Mutating a nanobody against a bacterial DUF3363 domain-containing protein

Target, the DUF3363 domain-containing protein: MALRPCNRELAQAAKDIAADTGLAHRPVADGQRVAGIYRRSVMLASGRYTMLDDGMGFSLVPWKPVIEQRLGQQLAATVRGGGVSWEIGRQRGPAVG

Starting nanobody, numbered sequentially along its chain: EVQLVESGGGLVQPGGSLRLSCAASGFTNPVLHVAWFRQAPGKEREFVAESTLSGREYYGASVVGRFTMSRDDSKNTVYLQMNSLRAEDTAVYYCAAMEELSPDDYVQYWGQGTLVTVSS

This is the structural model for those sequences.
């Protein structure tokens, strides 16, 4: 049962996006923090990925429901062990009330 | 239990049209995305189209302008209208759907597929 989206499926998606957008693909290393504008998601057979565009290129980062409503926003995440930790809810409002 | 059932596949001539259906049932949480994939013999599964909960639609480069997604929420059914079909569109077409379990977790479901053959 080798249906996981290992390097091959993800690499093909990155090639397609690079060809379509003209942006350079910036692979994500384990433990790396990446940031950029959430431009779209990409649904692969094994799961969904997020295209983050930092103006110099783009990265594909695992997607989670918590970012569904944040299309077009500047986001950041750390990729580790095949998973992802999204930096969400970092806004600080007034502590009144 | 969650089920996705594709239908509408068949044999069609080049230049023809076909509409695929994906009937969904059994979801108890929000469905965030529904997508179509296809797999031709000897090839890797290829993204075809998706529709998000917010109403955004995305299409693969090989089908943009020819294929269109639509929904009928009263029937819990998503459609893929395929026009101007070509031999290279021959494939098994799969419906996939993503159910949100929590902000950090989801489940992706797949249908069993429906065969589309475009042949002159």
């Amino acid at each position: 049962m080798a249906l996981r989206p290992c390097n091959r499926e993800l690499a093909q998606a990155a090639k397609d996006i690079a060809a379509d957008t003209g942006l350079a693909h910036r692979p994500v290393a384990d433990g790396q923090r990446v940031a950029g504008i959430y431009r779209r998601s990409v649904m692969l057979a094994s799961g969904r990925y997020t295209m983050l565009d930092d103006g110099m290129g783009f990265s594909l980062v695992p997607w989670k429901p918590v970012i569904e409503q944040r299309l077009g926003q500047q986001l950041a995440a750390t990729v580790r062990g095949g998973g992802v930790s999204w930096e969400i809810g970092r806004q600080r409002g007034p502590a009144v009330g | 239990e969650v089920q996705l059932v594709e239908s509408g596949g068949g044999l069609v001539q080049p230049g023809g049209s076909l509409r695929l259906s994906c009937a969904a049932s059994g979801f108890t949480n929000p469905v965030l995305h529904v997508a179509w994939f296809r797999q031709a013999p000897g090839k890797e599964r290829e993204f075809v189209a998706e529709s998000t909960l917010s109403g955004r639609e995305y299409y693969g480069a090989s089908v943009v302008g020819r294929f269109t997604m639509s929904r009928d929420d009263s029937k819990n059914t998503v459609y893929l209208q395929m026009n101007s079909l070509r031999a290279e569109d021959t494939a098994v077409y799969y419906c996939a759907a993503m159910e949100e379990l929590s902000p950090d977790d989801y489940v992706q479901y797949w249908g069993q597929g429906t065969l589309v053959t475009v042949s002159s």

All structures and binding changes here are computational predictions, not experimental observations.

1. What happens if the starting nanobody, our reference, takes Y to F at position 58, A to R at 97 and D to N at 104? Y58 in CDR2 grazes target R39 and R40. In CDR3, A97 makes no lasting contact and D104 brushes target K64, P65 and V66. Result: The mutant is predicted to impair binding greatly, and no reliable pose emerges. Added positive charge may suit this basic patch poorly, but no mutation is isolated.

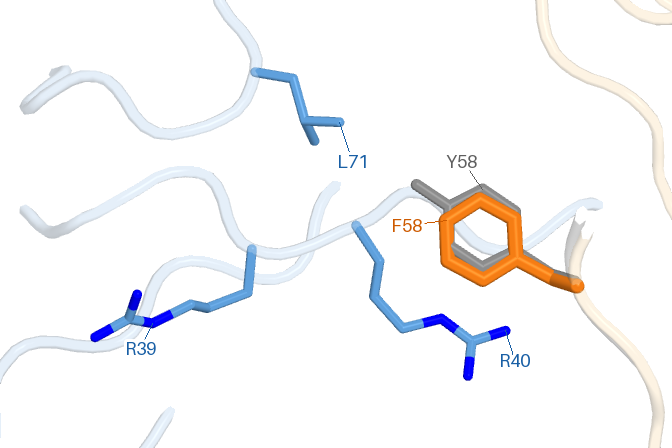
Y to F at 58, overlaid on the reference pose by target R39, R40 and L71, with the old side chain gray, the new orange and the target blue. In every panel, a dashed line is a polar contact in that particular model; a bond that most other predictions lack is treated as absent in the text.

2. How about S to K at position 102 with D to S at 105? Both CDR3 residues only skim target P65. Result: The modelled interaction gets weaker, and the pose becomes uncertain. Both mutations make the loop more positive, perhaps unwelcome near target K64.

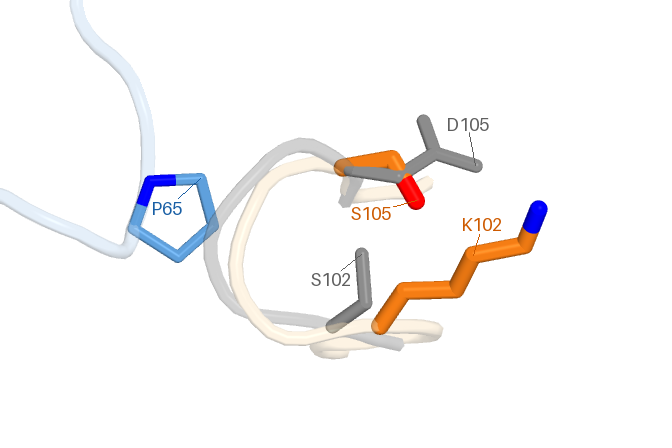
D to S at 105 and S to K at 102, with target P65.

3. What follows from L to F at position 32 and S to V at 102? L32 in CDR1 rests against target W63 and P65, while S102 skims P65. Result: This pair underperforms in silico, without a dependable pose. Phenylalanine may crowd the space leucine fills, though valine could also be responsible.

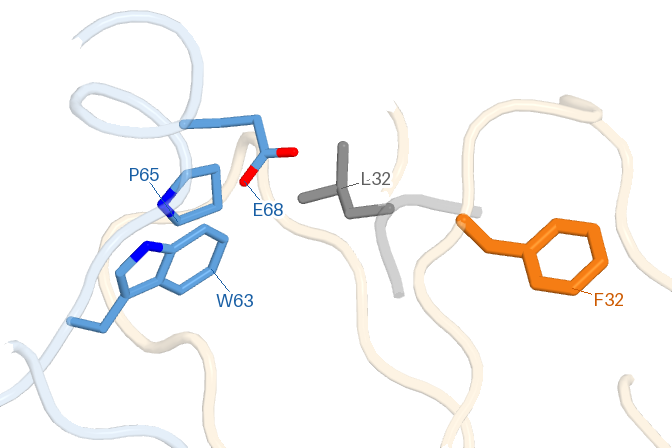
L to F at 32, overlaid on the reference pose by target W63, P65 and E68.

4. What does D to Y at position 104 do alone? The aspartate lightly touches target K64, P65 and V66. Result: The modelled interaction gets much weaker, leaving no clear placement. A small acidic side chain probably suits the nearby lysine better than a bulky neutral ring.

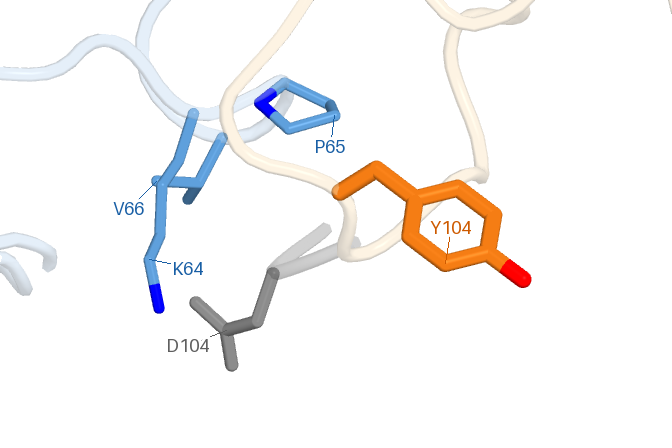
D to Y at 104, overlaid on the reference pose by target K64, P65 and V66.

5. Suppose we combine Y to H at position 58, P to L at 103 and D to R at 105? Y58 grazes target R39 and R40, and D105 grazes P65. P103 lies against target V66, and their backbones share a hydrogen bond. Result: In silico, the mutant underperforms badly and has no trustworthy pose. Losing proline's rigidity or reversing a charge could unsettle CDR3, and histidine may contribute too.

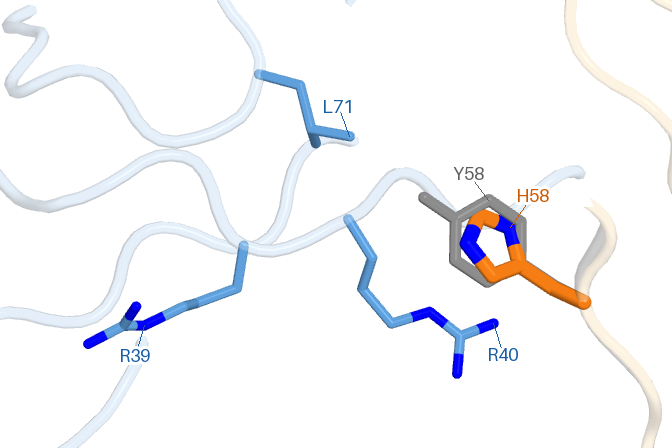
Y to H at 58, overlaid on the reference pose by target R39, R40 and L71.

6. What comes of S to A at position 102? Serine has only a glancing contact with target P65. Result: Predicted binding is essentially unchanged, and the reference stays. Alanine skims P65 just as serine does, suggesting that the hydroxyl is dispensable.

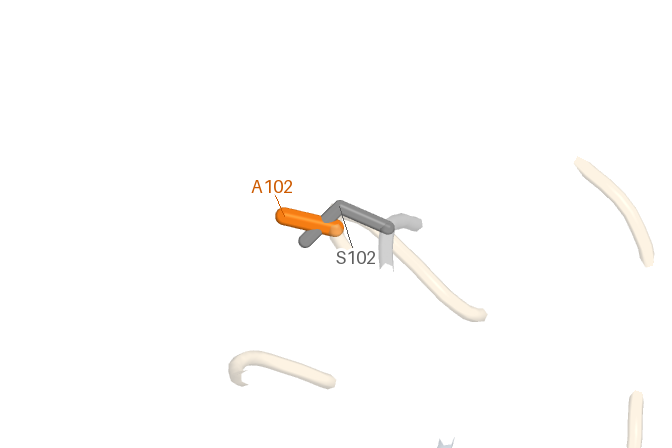
S to A at 102, with no target residue close enough to draw.

7. What about P to I at position 30, M to L at 98 and S to T at 102? P30 in CDR1 has no persistent target contact, M98 in CDR3 leans on target R48 and W63, and S102 skims P65. Result: The trio is predicted to improve binding and becomes the reference. Each position keeps its contact pattern, but the pose shifts: binder E50 now meets target M43, and binder D104 settles against target K64. The gain may come from this reseating and cannot be assigned to one mutation.

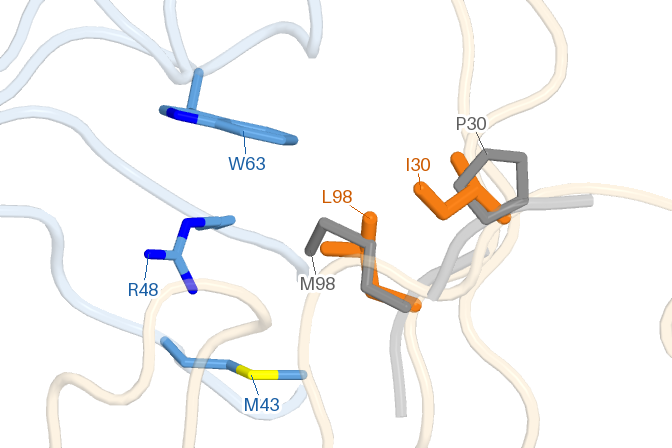
M to L at 98 and P to I at 30, with target M43, R48 and W63.

8. How does the new reference respond to L to V at position 98? Leucine sits against target R48 and W63. Result: The modelled interaction gets weaker. Valine touches the same residues, so the contacts alone do not explain this. Being shorter and branched nearer the backbone, it may fit less snugly.

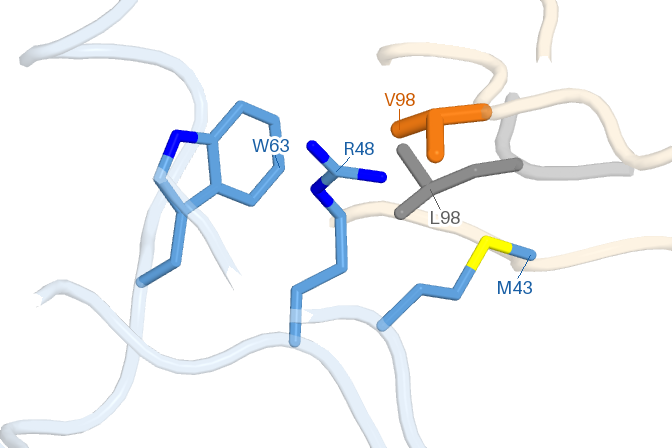
L to V at 98, with target M43, R48 and W63.

9. And L to I at position 98, with D to S at 104? L98 contacts target R48 and W63, and D104 contacts K64. Result: The mutant falls far short of the reference in silico, with no settled pose. Isoleucine shares valine's branching and serine removes a charge beside the lysine, so either could be costly.

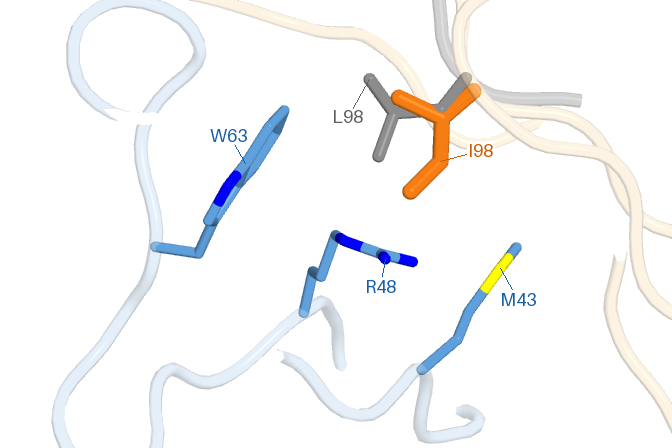
L to I at 98, with target M43, R48 and W63.

10. What if we make P to F at position 103? Proline nestles against target V66 and hydrogen-bonds to it, backbone to backbone. Result: The mutation is predicted to impair binding. Phenylalanine keeps both interactions, and binder L98 gains target M43. However, L98 loses target W63, binder E50 loses M43, and binder R56 loses target L71. Proline may therefore help hold the wider interface in register.

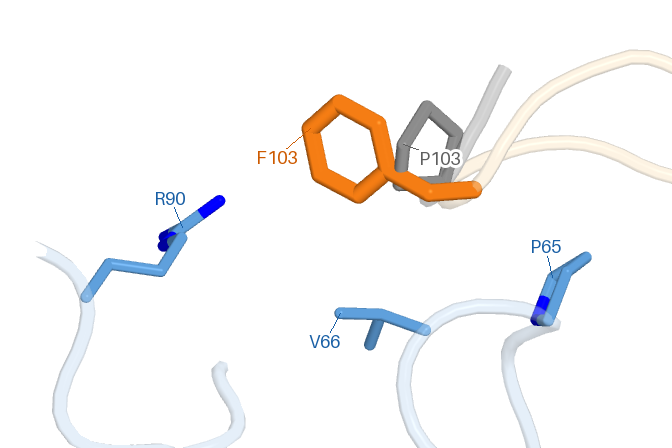
P to F at 103, with target P65, V66 and R90.

11. What is the effect of H to M at position 33 with Q to M at 108? H33 in CDR1 lies along target R48 and hydrogen-bonds to R48 and E68. Q108 in CDR3 touches target M43 and hydrogen-bonds to the backbone of L44 and A45. Result: This mutant outperforms the reference in silico and replaces it. M33 packs against target M43 and R48, and M108 against M43 and A45. Binder L98 also reaches M43, while binder E50 leaves it. Nonpolar packing seems to outweigh the lost hydrogen bonds, though each mutation's share is unknown.

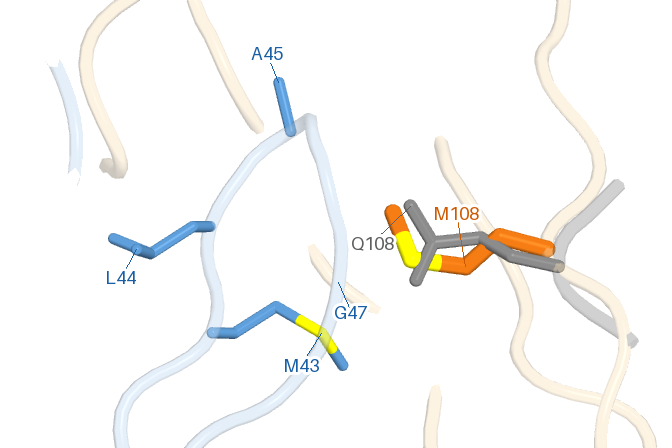
Q to M at 108, with target M43, L44, A45 and G47.

12. How does D to Y at position 104 fare in this background? The aspartate now rests against target K64 and forms a salt bridge with it. Result: Once again the modelled interaction gets far weaker, and the pose is unresolved. Tyrosine cannot supply the charge, and its bulk may also disturb the loop.

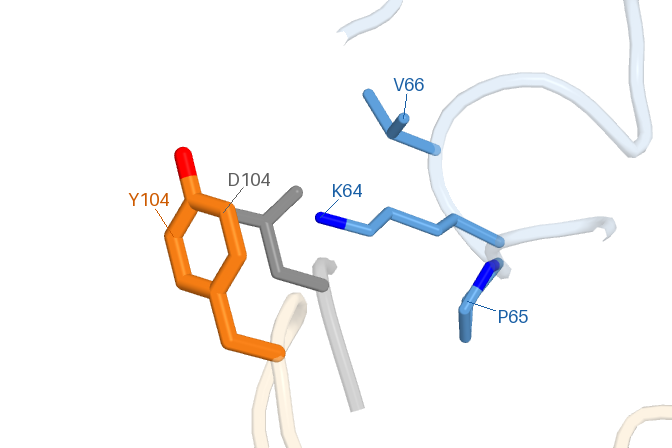
D to Y at 104, overlaid on the reference pose by target K64, P65 and V66.

13. What about L to R at position 98, T to L at 102 and D to F at 104? L98 touches target M43, R48 and W63, T102 skims P65, and D104 pairs with K64. Result: Together they are predicted to impair binding severely, with no credible pose. Arginine beside target R48 risks repulsion, and phenylalanine at 104 resembles the tyrosine just tried, but these effects cannot be separated.

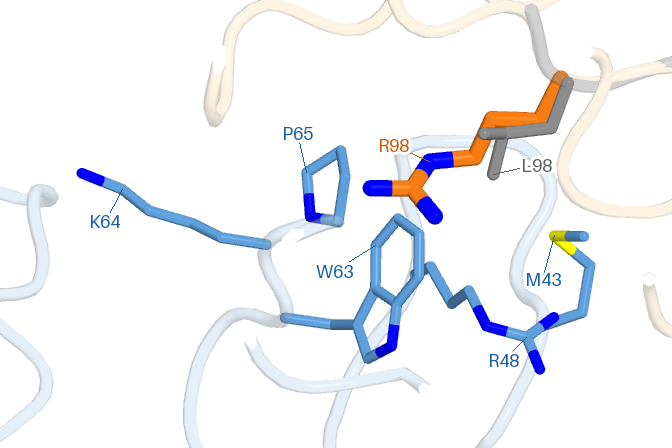
L to R at 98, overlaid on the reference pose by target M43, R48, W63, K64 and P65.

14. Suppose we pair L to I at position 32 with P to F at 103? L32 leans on target W63 and P65, and P103 holds V66 through packing and a backbone hydrogen bond. Result: The pair underperforms heavily in silico and finds no reliable placement. F103 alone was unfavorable in an earlier background, and isoleucine's shape may add to the cost.

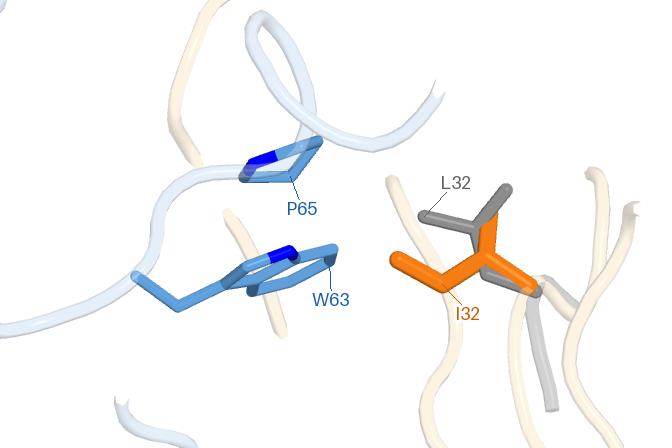
L to I at 32, overlaid on the reference pose by target W63 and P65.

15. What happens with T to W at position 102? Threonine only brushes target P65. Result: The modelled interaction becomes much weaker, and the pose is uncertain. So slight a contact does not explain this. Since serine, alanine and threonine are accommodated, the loop may need a small residue here.

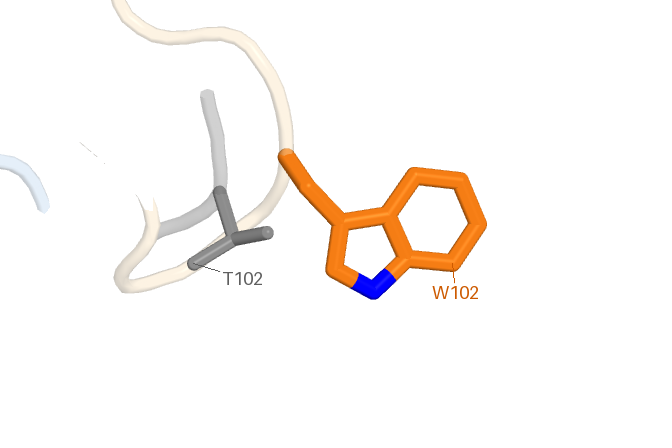
T to W at 102, overlaid on the reference pose, with no target residue close enough to draw.

16. What follows from L to N at position 32 and Y to G at 106? Both residues press against target W63 and P65, and Y106 in CDR3 also hydrogen-bonds to the backbone of target R48. Result: A large loss of binding is predicted, with no dependable pose. The mutations probably strip nonpolar cover from the same patch on the target.

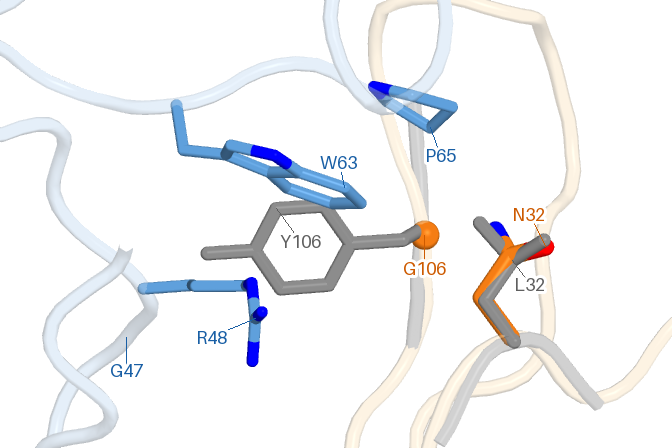
Y to G at 106 and L to N at 32, overlaid on the reference pose by target G47, R48, W63 and P65.

17. What does R to G at position 56 do? This CDR2 arginine forms a salt bridge with target E68 and lies against L71. Result: The mutant greatly underperforms in silico and lacks a clear pose. Glycine offers neither charge nor packing and may loosen the loop, any of which could matter.

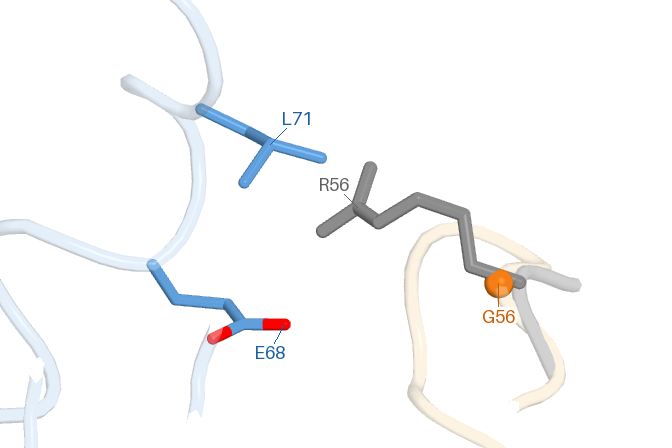
R to G at 56, overlaid on the reference pose by target E68 and L71.

18. How about E to Q at position 100 with M to F at 108? In CDR3, E100 touches target P65, and M108 touches M43 and A45. Result: These mutations are predicted to impair binding sharply, and no convincing pose remains. Either the lost negative charge or a rigid ring replacing flexible methionine could be responsible.

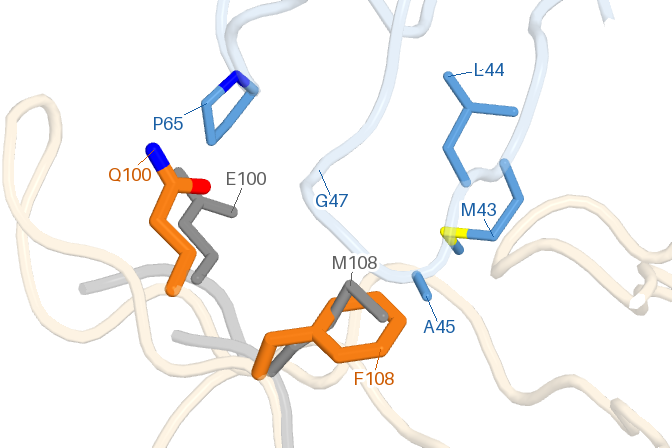
M to F at 108 and E to Q at 100, overlaid on the reference pose by target M43, L44, A45, G47 and P65.

19. What comes of M to G at position 33? Methionine fits against target M43 and R48. Result: The modelled interaction gets stronger, and this mutant becomes the reference. Glycine only grazes R48, but binder L32 gains a backbone hydrogen bond to R48, binder E50 regains target M43, and binder L53 meets target E68. Binder L98 loses target W63, binder M108 loses target A45, and binder D104 loses its salt bridge to target K64. Removing the side chain may let its neighbors settle closer, suggesting that neither histidine's hydrogen bonds nor methionine's packing is essential here.

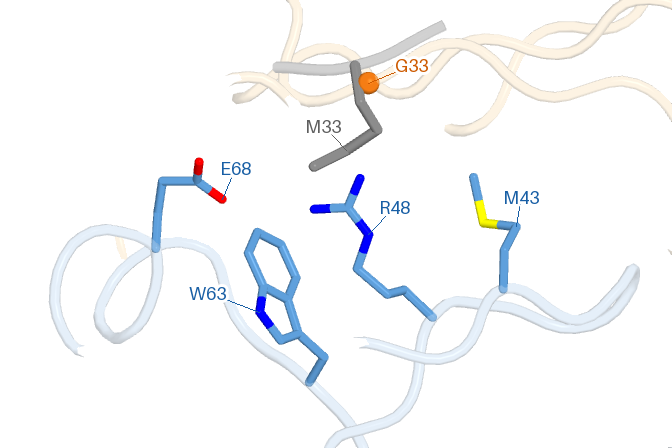
M to G at 33, with target M43, R48, W63 and E68.

This is the best design overall, and it far outperforms the start in silico, with a confidently predicted interface. It carries I30, G33, L98, T102 and M108.

Final nanobody: EVQLVESGGGLVQPGGSLRLSCAASGFTNIVLGVAWFRQAPGKEREFVAESTLSGREYYGASVVGRFTMSRDDSKNTVYLQMNSLRAEDTAVYYCAALEELTPDDYVMYWGQGTLVTVSS

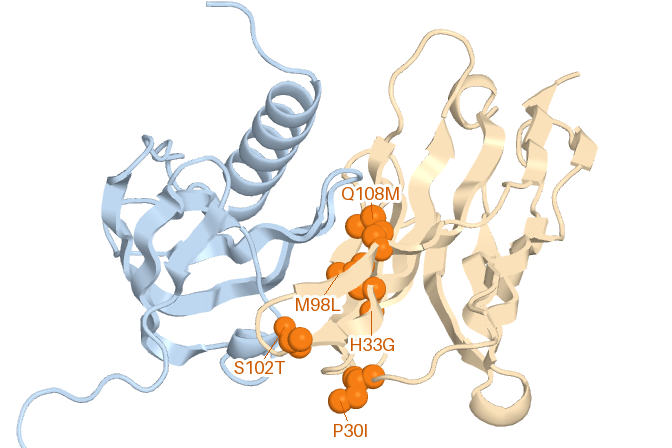
The final complex, with the target pale blue, the binder pale orange and the side chains that differ from the start as orange spheres.

What, then, does this target want? The predictions favor nonpolar packing around target M43, L44 and A45, supplied by binder A35, L98 and M108 together with framework F37, F47 and W110. Target W63 and P65 are covered by binder L32 and Y106, with E100 also against P65. Acidic binder residues face basic target residues: E50 pairs with R48, E44 pairs with R8, and D104 rests on K64. Several of these positions are never varied alone, so their roles are inferred from the modelled structure.

The predictions also favor leucine over valine at binder position 98, proline at 103 against target V66, arginine at 56 against target L71, a small residue at 102, and glycine at 33, which appears to leave room around target R48. They disfavor bulky aromatic side chains at 102, 103 and 104 and removing the side chain at 56. Less certainly, since the evidence comes from combined mutations, they argue against replacing L32 or making CDR3 more positive.